Our target is a pentapeptide repeat-containing protein from Legionella.

Here is its sequence: ACQSPLLFITSNISHSSFYGLALADLMIENCKAHDVDFREANLNHACFMGSDLQNSLFMHTNLKHADFTDAVNYNIDIQHNTLTDARFSFPDVIALLNHLNIKINGWPNDFES

And here is the starting binder: SNMTLAERYPEMTSREQLELVEEMIEKLEELKAKAGGASRENLADLIRIFREEKRIVERRIAEEAQ

Folding the sequences together gives this model.
Amino acid sequence: ACQSPLLFITSNISHSSFYGLALADLMIENCKAHDVDFREANLNHACFMGSDLQNSLFMHTNLKHADFTDAVNYNIDIQHNTLTDARFSFPDVIALLNHLNIKINGWPNDFES
Amino acid sequence: SNMTLAERYPEMTSREQLELVEEMIEKLEELKAKAGGASRENLADLIRIFREEKRIVERRIAEEAQ
Repeated sequence: ACQSPLLFITSNISHSSFYGLALADLMIENCKAHDVDFREANLNHACFMGSDLQNSLFMHTNLKHADFTDAVNYNIDIQHNTLTDARFSFPDVIALLNHLNIKINGWPNDFES
Repeated sequence: SNMTLAERYPEMTSREQLELVEEMIEKLEELKAKAGGASRENLADLIRIFREEKRIVERRIAEEAQ
């Protein structure tokens, strides 16, 4: 079986859809990926490094071992997605708290935008 | 328009980042203690993610002290 990953590097893939696709090892590196539909996709080991994911949809998405290092603007609800062993980076990792309705004492409440 | 978290917090020191990530982990542990089933496992995953971030920040602090 062919295991060549689909590669998008330094590209604009905004408004694309990967809905329901099985695309392990998908690479979206340093891309503008606004309003992309990743719902229901199997993106095991996918790379999103350095990509701007503004308004992109993640619902029932398998993101096990995915890499979001230096990615920005993602909004992923951990209760509706699988994030086991996924990698993130500070400060954008704070966005994973958006759906948990918690307050951090002494912290400006900027991650609830 | 929307700003990234990095654009909103350009001046946060490594020590401030450590304090923040530690409080986030504490709050997540509190939530996990009350959760069951799939929610508990999802929170465990999130805590591991933040613990990795904590290790990275701690390393950065150690490097800055040299």

Every structure and every effect on binding that we discuss comes from computation, not from experiment.

## Mutant 1: position 4

We begin in the binder's first helix, changing threonine 4 to glycine. The threonine only grazes the target's Asn73. Note that this mutation is expected to strengthen the complex, so it becomes our running best.

The binder shifts, bringing the glycine near the target's Phe90 and Pro91. Glycine itself makes little contact, so the benefit may come from that repositioning.

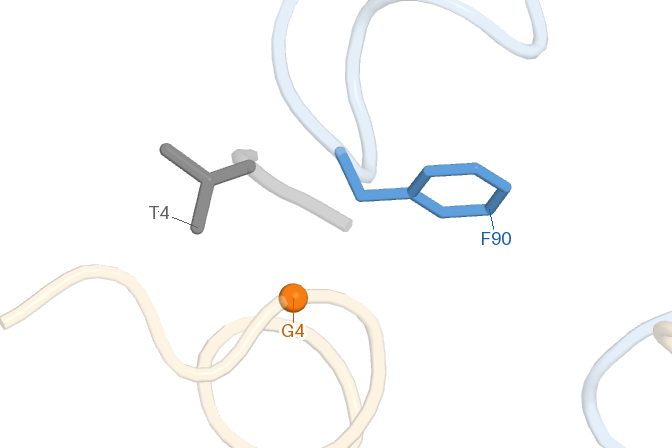
Threonine 4 (gray) to glycine (orange) beside target Phe90 (blue), with the old binder laid onto the new pose. These views use one predicted model apiece and draw its polar contacts as dashes; the text follows the consensus of the predictions, so the two can differ.

## Mutant 2: position 9

In the same helix, we take tyrosine 9 to tryptophan. The tyrosine rests against the target's Trp107 and Pro108. The prediction is strongly affinity-enhancing, and we keep it.

The pose moves again, and the tryptophan lies against the target's Phe90 and Pro91. Its larger ring probably covers this nonpolar patch well.

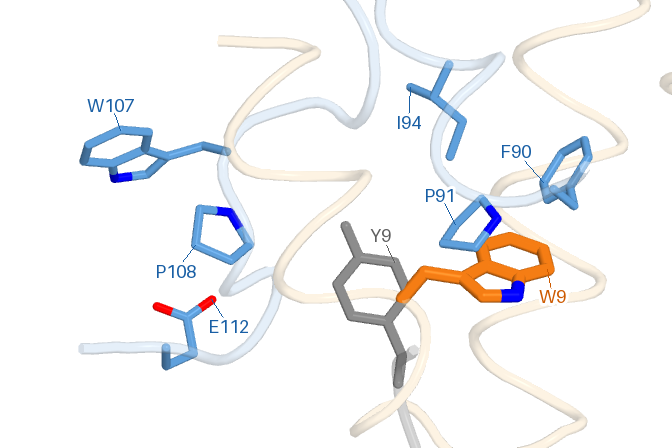
Tyrosine 9 to tryptophan, with target Phe90, Pro91, Trp107 and Pro108.

## Mutant 3: positions 2 and 23

Now a pair: asparagine 2 to phenylalanine and, in helix 2, glutamate 23 to valine. The asparagine has no lasting partner, while the glutamate touches the target's Ile104 and hydrogen-bonds to its Asn105 backbone. Introduced into the running best, they produce a predicted gain in binding, and both stay.

The valine retains target Ile104. The phenylalanine settles among the target's Ile94, Leu97, Ile102 and Ile104, and its backbone hydrogen-bonds to Asn98. Burying that ring plausibly helps, though we cannot separate the two mutations.

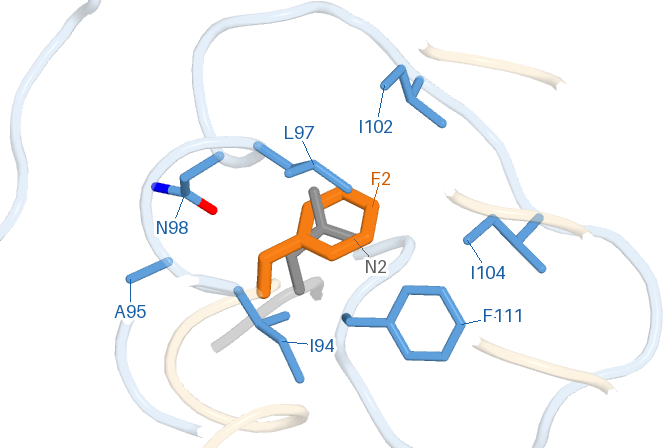
Asparagine 2 to phenylalanine, with target Ile94, Leu97, Asn98, Ile102 and Ile104.

## Mutant 4: positions 5, 21 and 42

Next come leucine 5 to phenylalanine, valine 21 to alanine and asparagine 42 to aspartate, one per helix. On the target, the leucine contacts Ile94 and Phe111, the valine brushes Phe90, and the asparagine hydrogen-bonds to the Ile78 and Asn81 backbone. For modelled binding, the combination is harmful, and we drop it.

The pose shifts, the aspartate turns to target Thr84, and the new ring meets target Ile102, Trp107 and Phe111. Binder Phe2 loses the target's Ile94 and Leu97, which may explain the cost.

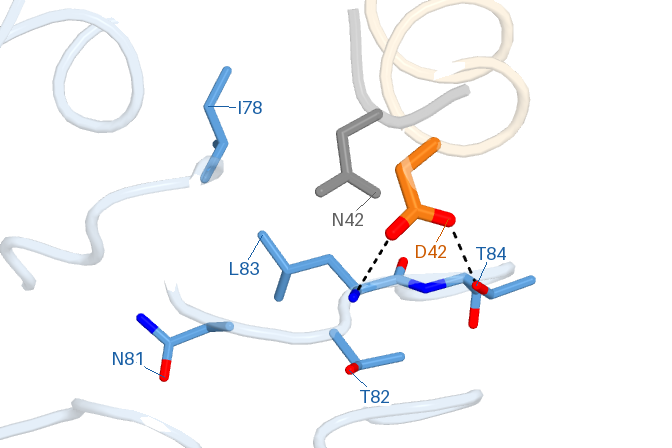
Asparagine 42 to aspartate, with target Ile78, Asn81 and Thr84.

## Mutant 5: position 50

In helix 3, we change phenylalanine 50 to leucine. The ring sits against the target's Phe90, Val93, Ile94 and Leu97. Built from the running best, this variant is predicted to be the weaker binder, so phenylalanine stays.

Leucine keeps only target Phe90, and seems too small to span the patch.

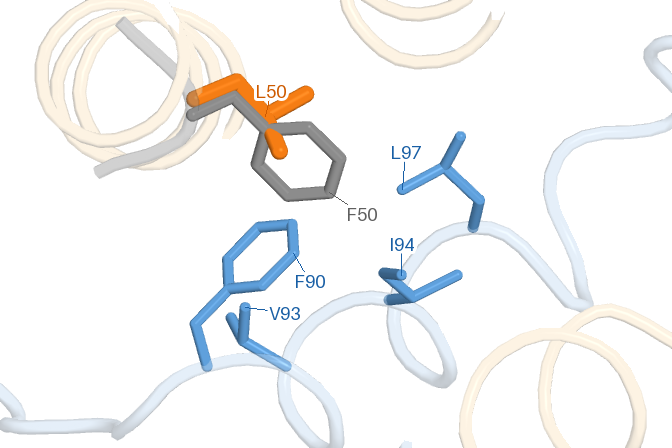
Phenylalanine 50 to leucine, with target Phe90, Val93, Ile94 and Leu97.

## Mutant 6: position 46

One helical turn away, we try leucine 46 to phenylalanine. The leucine leans on the target's Leu96. Against the running best, this mutant likely loses on computed binding, by a wide margin, and we discard it.

The ring adds contacts with target Ile78 and Phe88, but the binder's Asn42 loses target Leu83, and its Ile49 loses target Val93. Perhaps the extra bulk keeps the helix from seating properly.

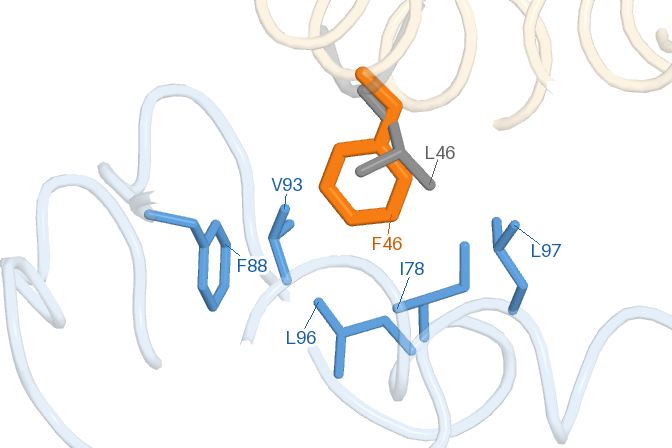
Leucine 46 to phenylalanine, with target Ile78, Phe88 and Leu96.

## Mutant 7: position 49

What about isoleucine 49 to arginine? This helix 3 residue touches the target's Phe88, Phe90 and Val93. The mutation is expected to leave the complex about as strong, so we keep isoleucine.

Arginine still contacts target Phe90 and hydrogen-bonds to the Phe88 backbone, possibly offsetting the lost packing.

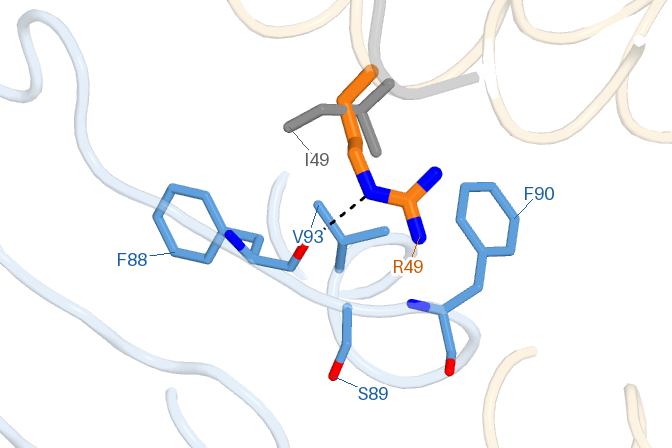
Isoleucine 49 to arginine, with target Phe88, Phe90 and Val93.

## Mutant 8: positions 3, 9 and 31

Here we combine methionine 3 to glycine, tryptophan 9 to tyrosine and leucine 31 to arginine. On the target, the methionine meets Asn73, Asn75 and Ala95; the tryptophan, Phe90, Pro91 and Ile94; and the leucine, Leu100 and Ile102. The prediction is sharply affinity-reducing, and none is kept.

Glycine makes no stable contact, tyrosine moves to target Pro108 and Phe111, and arginine holds target Leu100 but loses Ile102. The result fits the earlier preference for tryptophan, although each mutation could contribute.

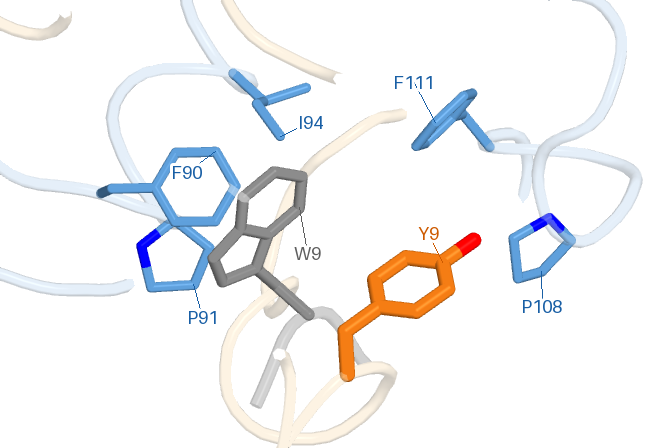
Tryptophan 9 to tyrosine, with target Phe90, Pro91, Ile94, Pro108 and Phe111.

## Mutant 9: position 50

We return to the ring facing the target's Phe90, Val93, Ile94 and Leu97, with phenylalanine 50 to valine. In the running best, this produces a predicted loss in binding, so we set it aside.

Like leucine, valine reaches only target Phe90, again suggesting that a smaller side chain underfills the site.

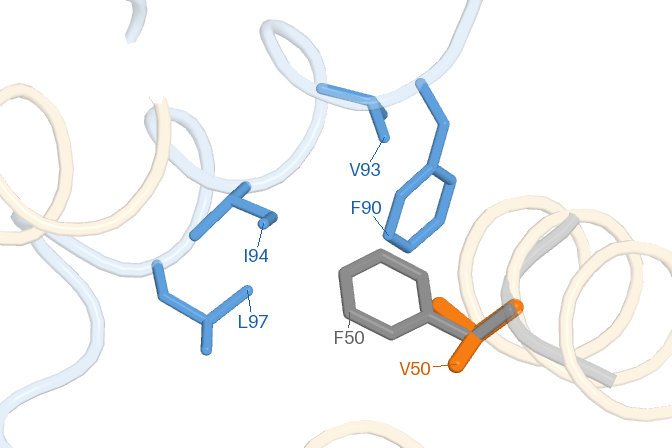
Phenylalanine 50 to valine, with target Phe90, Val93, Ile94 and Leu97.

## Mutant 10: position 19

In helix 2, we shorten glutamate 19 to aspartate. The glutamate lies against the target's Trp107. For predicted binding, this is essentially inconsequential, and glutamate remains.

Aspartate loses that contact, which apparently contributes little.

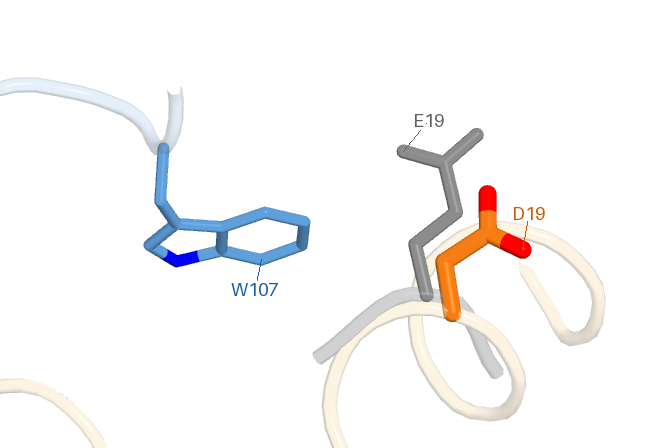
Glutamate 19 to aspartate, with target Trp107.

## Mutant 11: position 8

Back in helix 1, we change arginine 8 to glutamine. The arginine has no persistent target contact at this stage. This variant is modelled as neither clearly stronger nor weaker, and the running best stands.

Glutamine finds no partner either, which probably explains the tie.

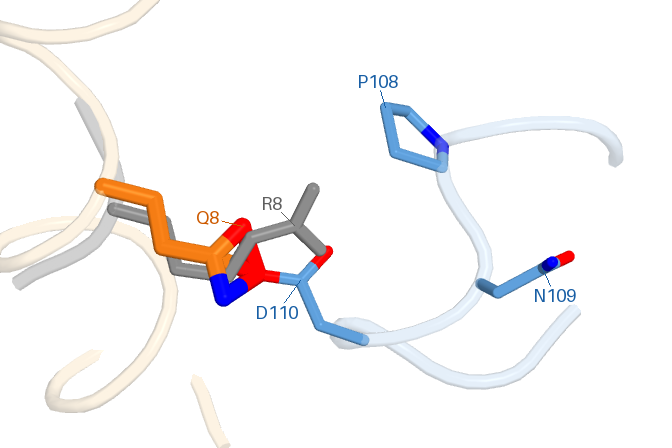
Arginine 8 to glutamine, with target Pro108, Asn109 and Asp110.

## Mutant 12: positions 5, 31 and 45

Now take leucine 5 to isoleucine, leucine 31 to isoleucine and aspartate 45 to threonine. On the target, the first leucine touches Ile94 and Phe111, and the second Leu100 and Ile102. The aspartate hydrogen-bonds to the backbone of target Asp85, close to its negative charge. Against the running best, this mutant likely wins on computed binding, and all three carry forward.

The isoleucines keep those partners except Phe111. Threonine preserves the hydrogen bond without the charge, and binder Arg48 gains a salt bridge to target Asp85. Relief of repulsion is a reasonable explanation, but no mutant isolates it.

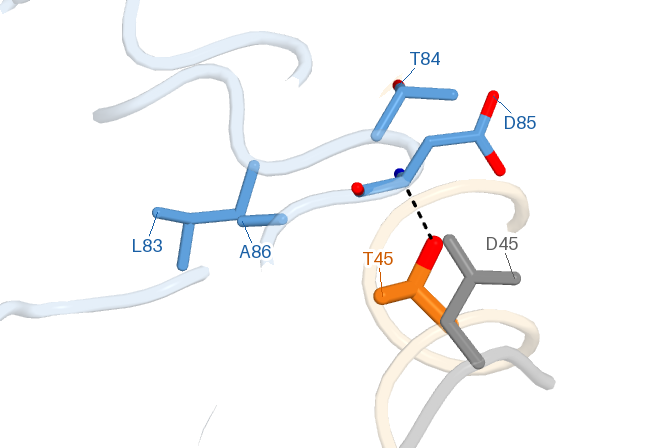
Aspartate 45 to threonine, with target Thr84 and Asp85.

## Mutant 13: positions 41, 46 and 50

Within helix 3, we change glutamate 41 to serine, leucine 46 to glutamate and phenylalanine 50 to tryptophan. On the target, the original glutamate hydrogen-bonds to Thr84, the leucine skims Ile78, Val93, Leu96 and Leu97, and the phenylalanine covers its usual patch. The set is expected to weaken the complex greatly, so we reject it.

Serine keeps the hydrogen bond, tryptophan loses target Val93, and the new glutamate presses against target Leu96. A charge in such oily surroundings is probably costly, though the bigger ring may share the blame.

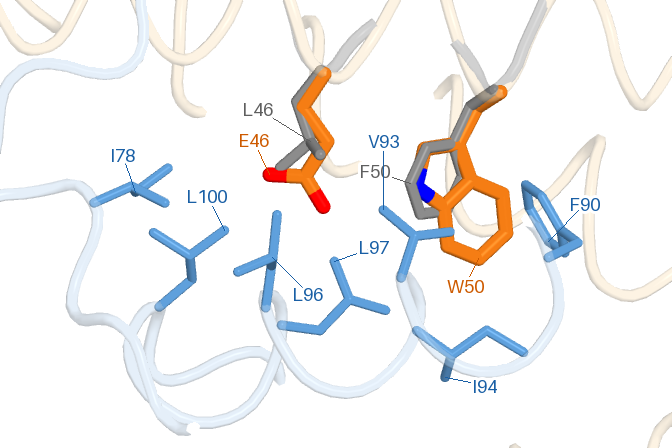
Phenylalanine 50 to tryptophan and leucine 46 to glutamate, with target Phe90, Val93, Leu96 and Leu97.

## Mutant 14: positions 12 and 41

Next are methionine 12 to alanine, in a loop touching target Trp107, and glutamate 41 to methionine, at the hydrogen bond to target Thr84. The prediction is roughly affinity-neutral, and neither is adopted.

Alanine lets go of the target, while the new methionine rests on Thr84 without that bond. Neither original interaction appears essential.

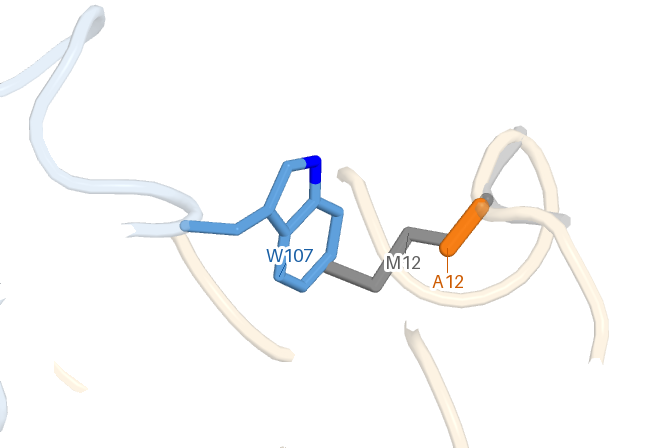
Methionine 12 to alanine, with target Trp107.

## Mutant 15: position 7

Consider glutamate 7 to aspartate, at a helix 1 position with no regular target partner. Introduced into the running best, it produces no appreciable change in predicted binding, so glutamate stays.

Aspartate is equally unengaged, so length presumably matters little here.

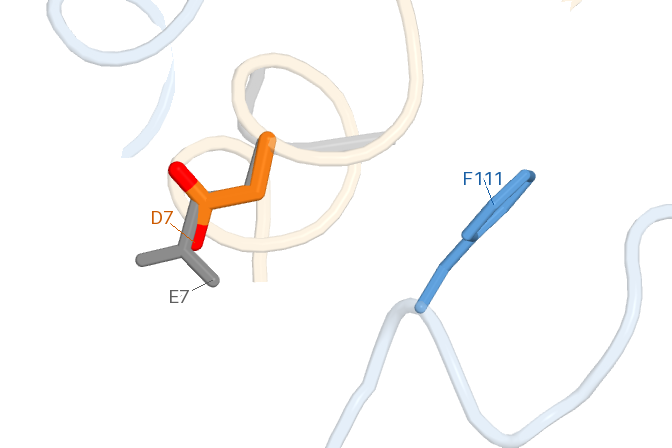
Glutamate 7 to aspartate, with target Phe111.

## Mutant 16: positions 3, 12 and 52

We combine methionine 3 to glutamate, methionine 12 to leucine and glutamate 52 to alanine. The first methionine grazes target Ala95 and Asn98, the second contacts target Trp107, and the glutamate has no settled partner. For modelled binding, the set makes little difference, and we leave it out.

The new glutamate meets target Ala95, leucine switches to target Phe111, and alanine stays free. These look like tolerant, peripheral positions.

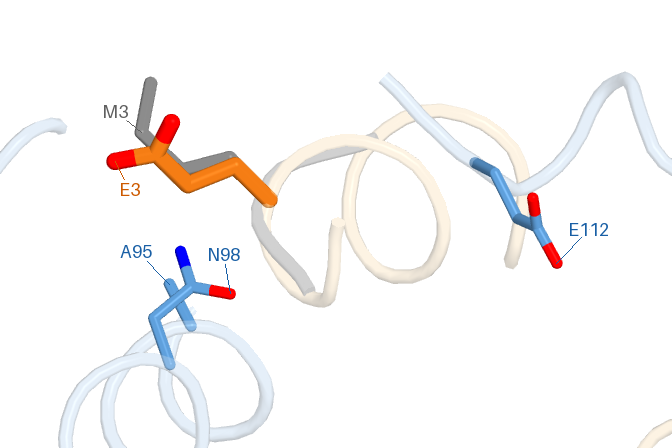
Methionine 3 to glutamate, with target Ala95, Asn98 and Glu112.

## What the target wants

Our overall best is mutant 12, which also carries the mutations of mutants 1, 2 and 3. It is predicted to bind far better than the start, with a confidently modelled interface.

Here is its sequence: SFMGIAERWPEMTSREQLELVEVMIEKLEEIKAKAGGASRENLATLIRIFREEKRIVERRIAEEAQ

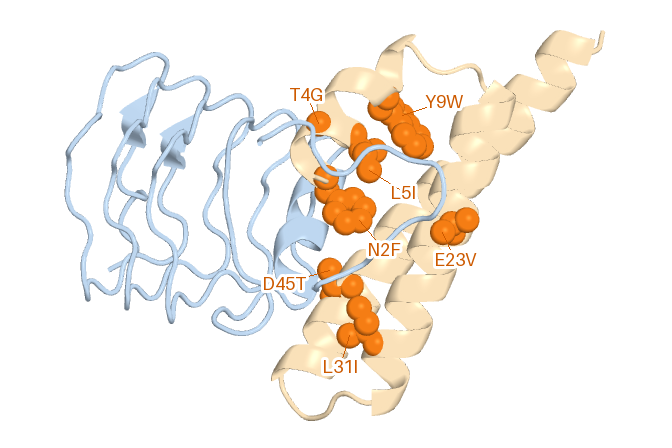
The whole final complex, with the target pale blue, the binder pale orange and side chains that differ from the start as orange spheres.

The predictions favor aromatic rings on the target's nonpolar face: binder Trp9 against Phe90 and Pro91, binder Phe50 across Phe90, Val93, Ile94 and Leu97 and, less certainly, binder Phe2 among Ile94, Leu97, Ile102 and Ile104. They also favor glycine at binder position 4, and accommodate aliphatic residues at 5, 23 and 31.

At the polar edge, the favored design has binder Asn42 hydrogen-bonding to the target's backbone, and the binder's neutral Thr45 and positive Arg48 beside target Asp85, though none is tested alone. The predictions argue against shrinking binder Phe50, against a bulky ring or probably a charge in place of binder Leu46 and, tentatively, against an acidic side chain next to the target's Asp85.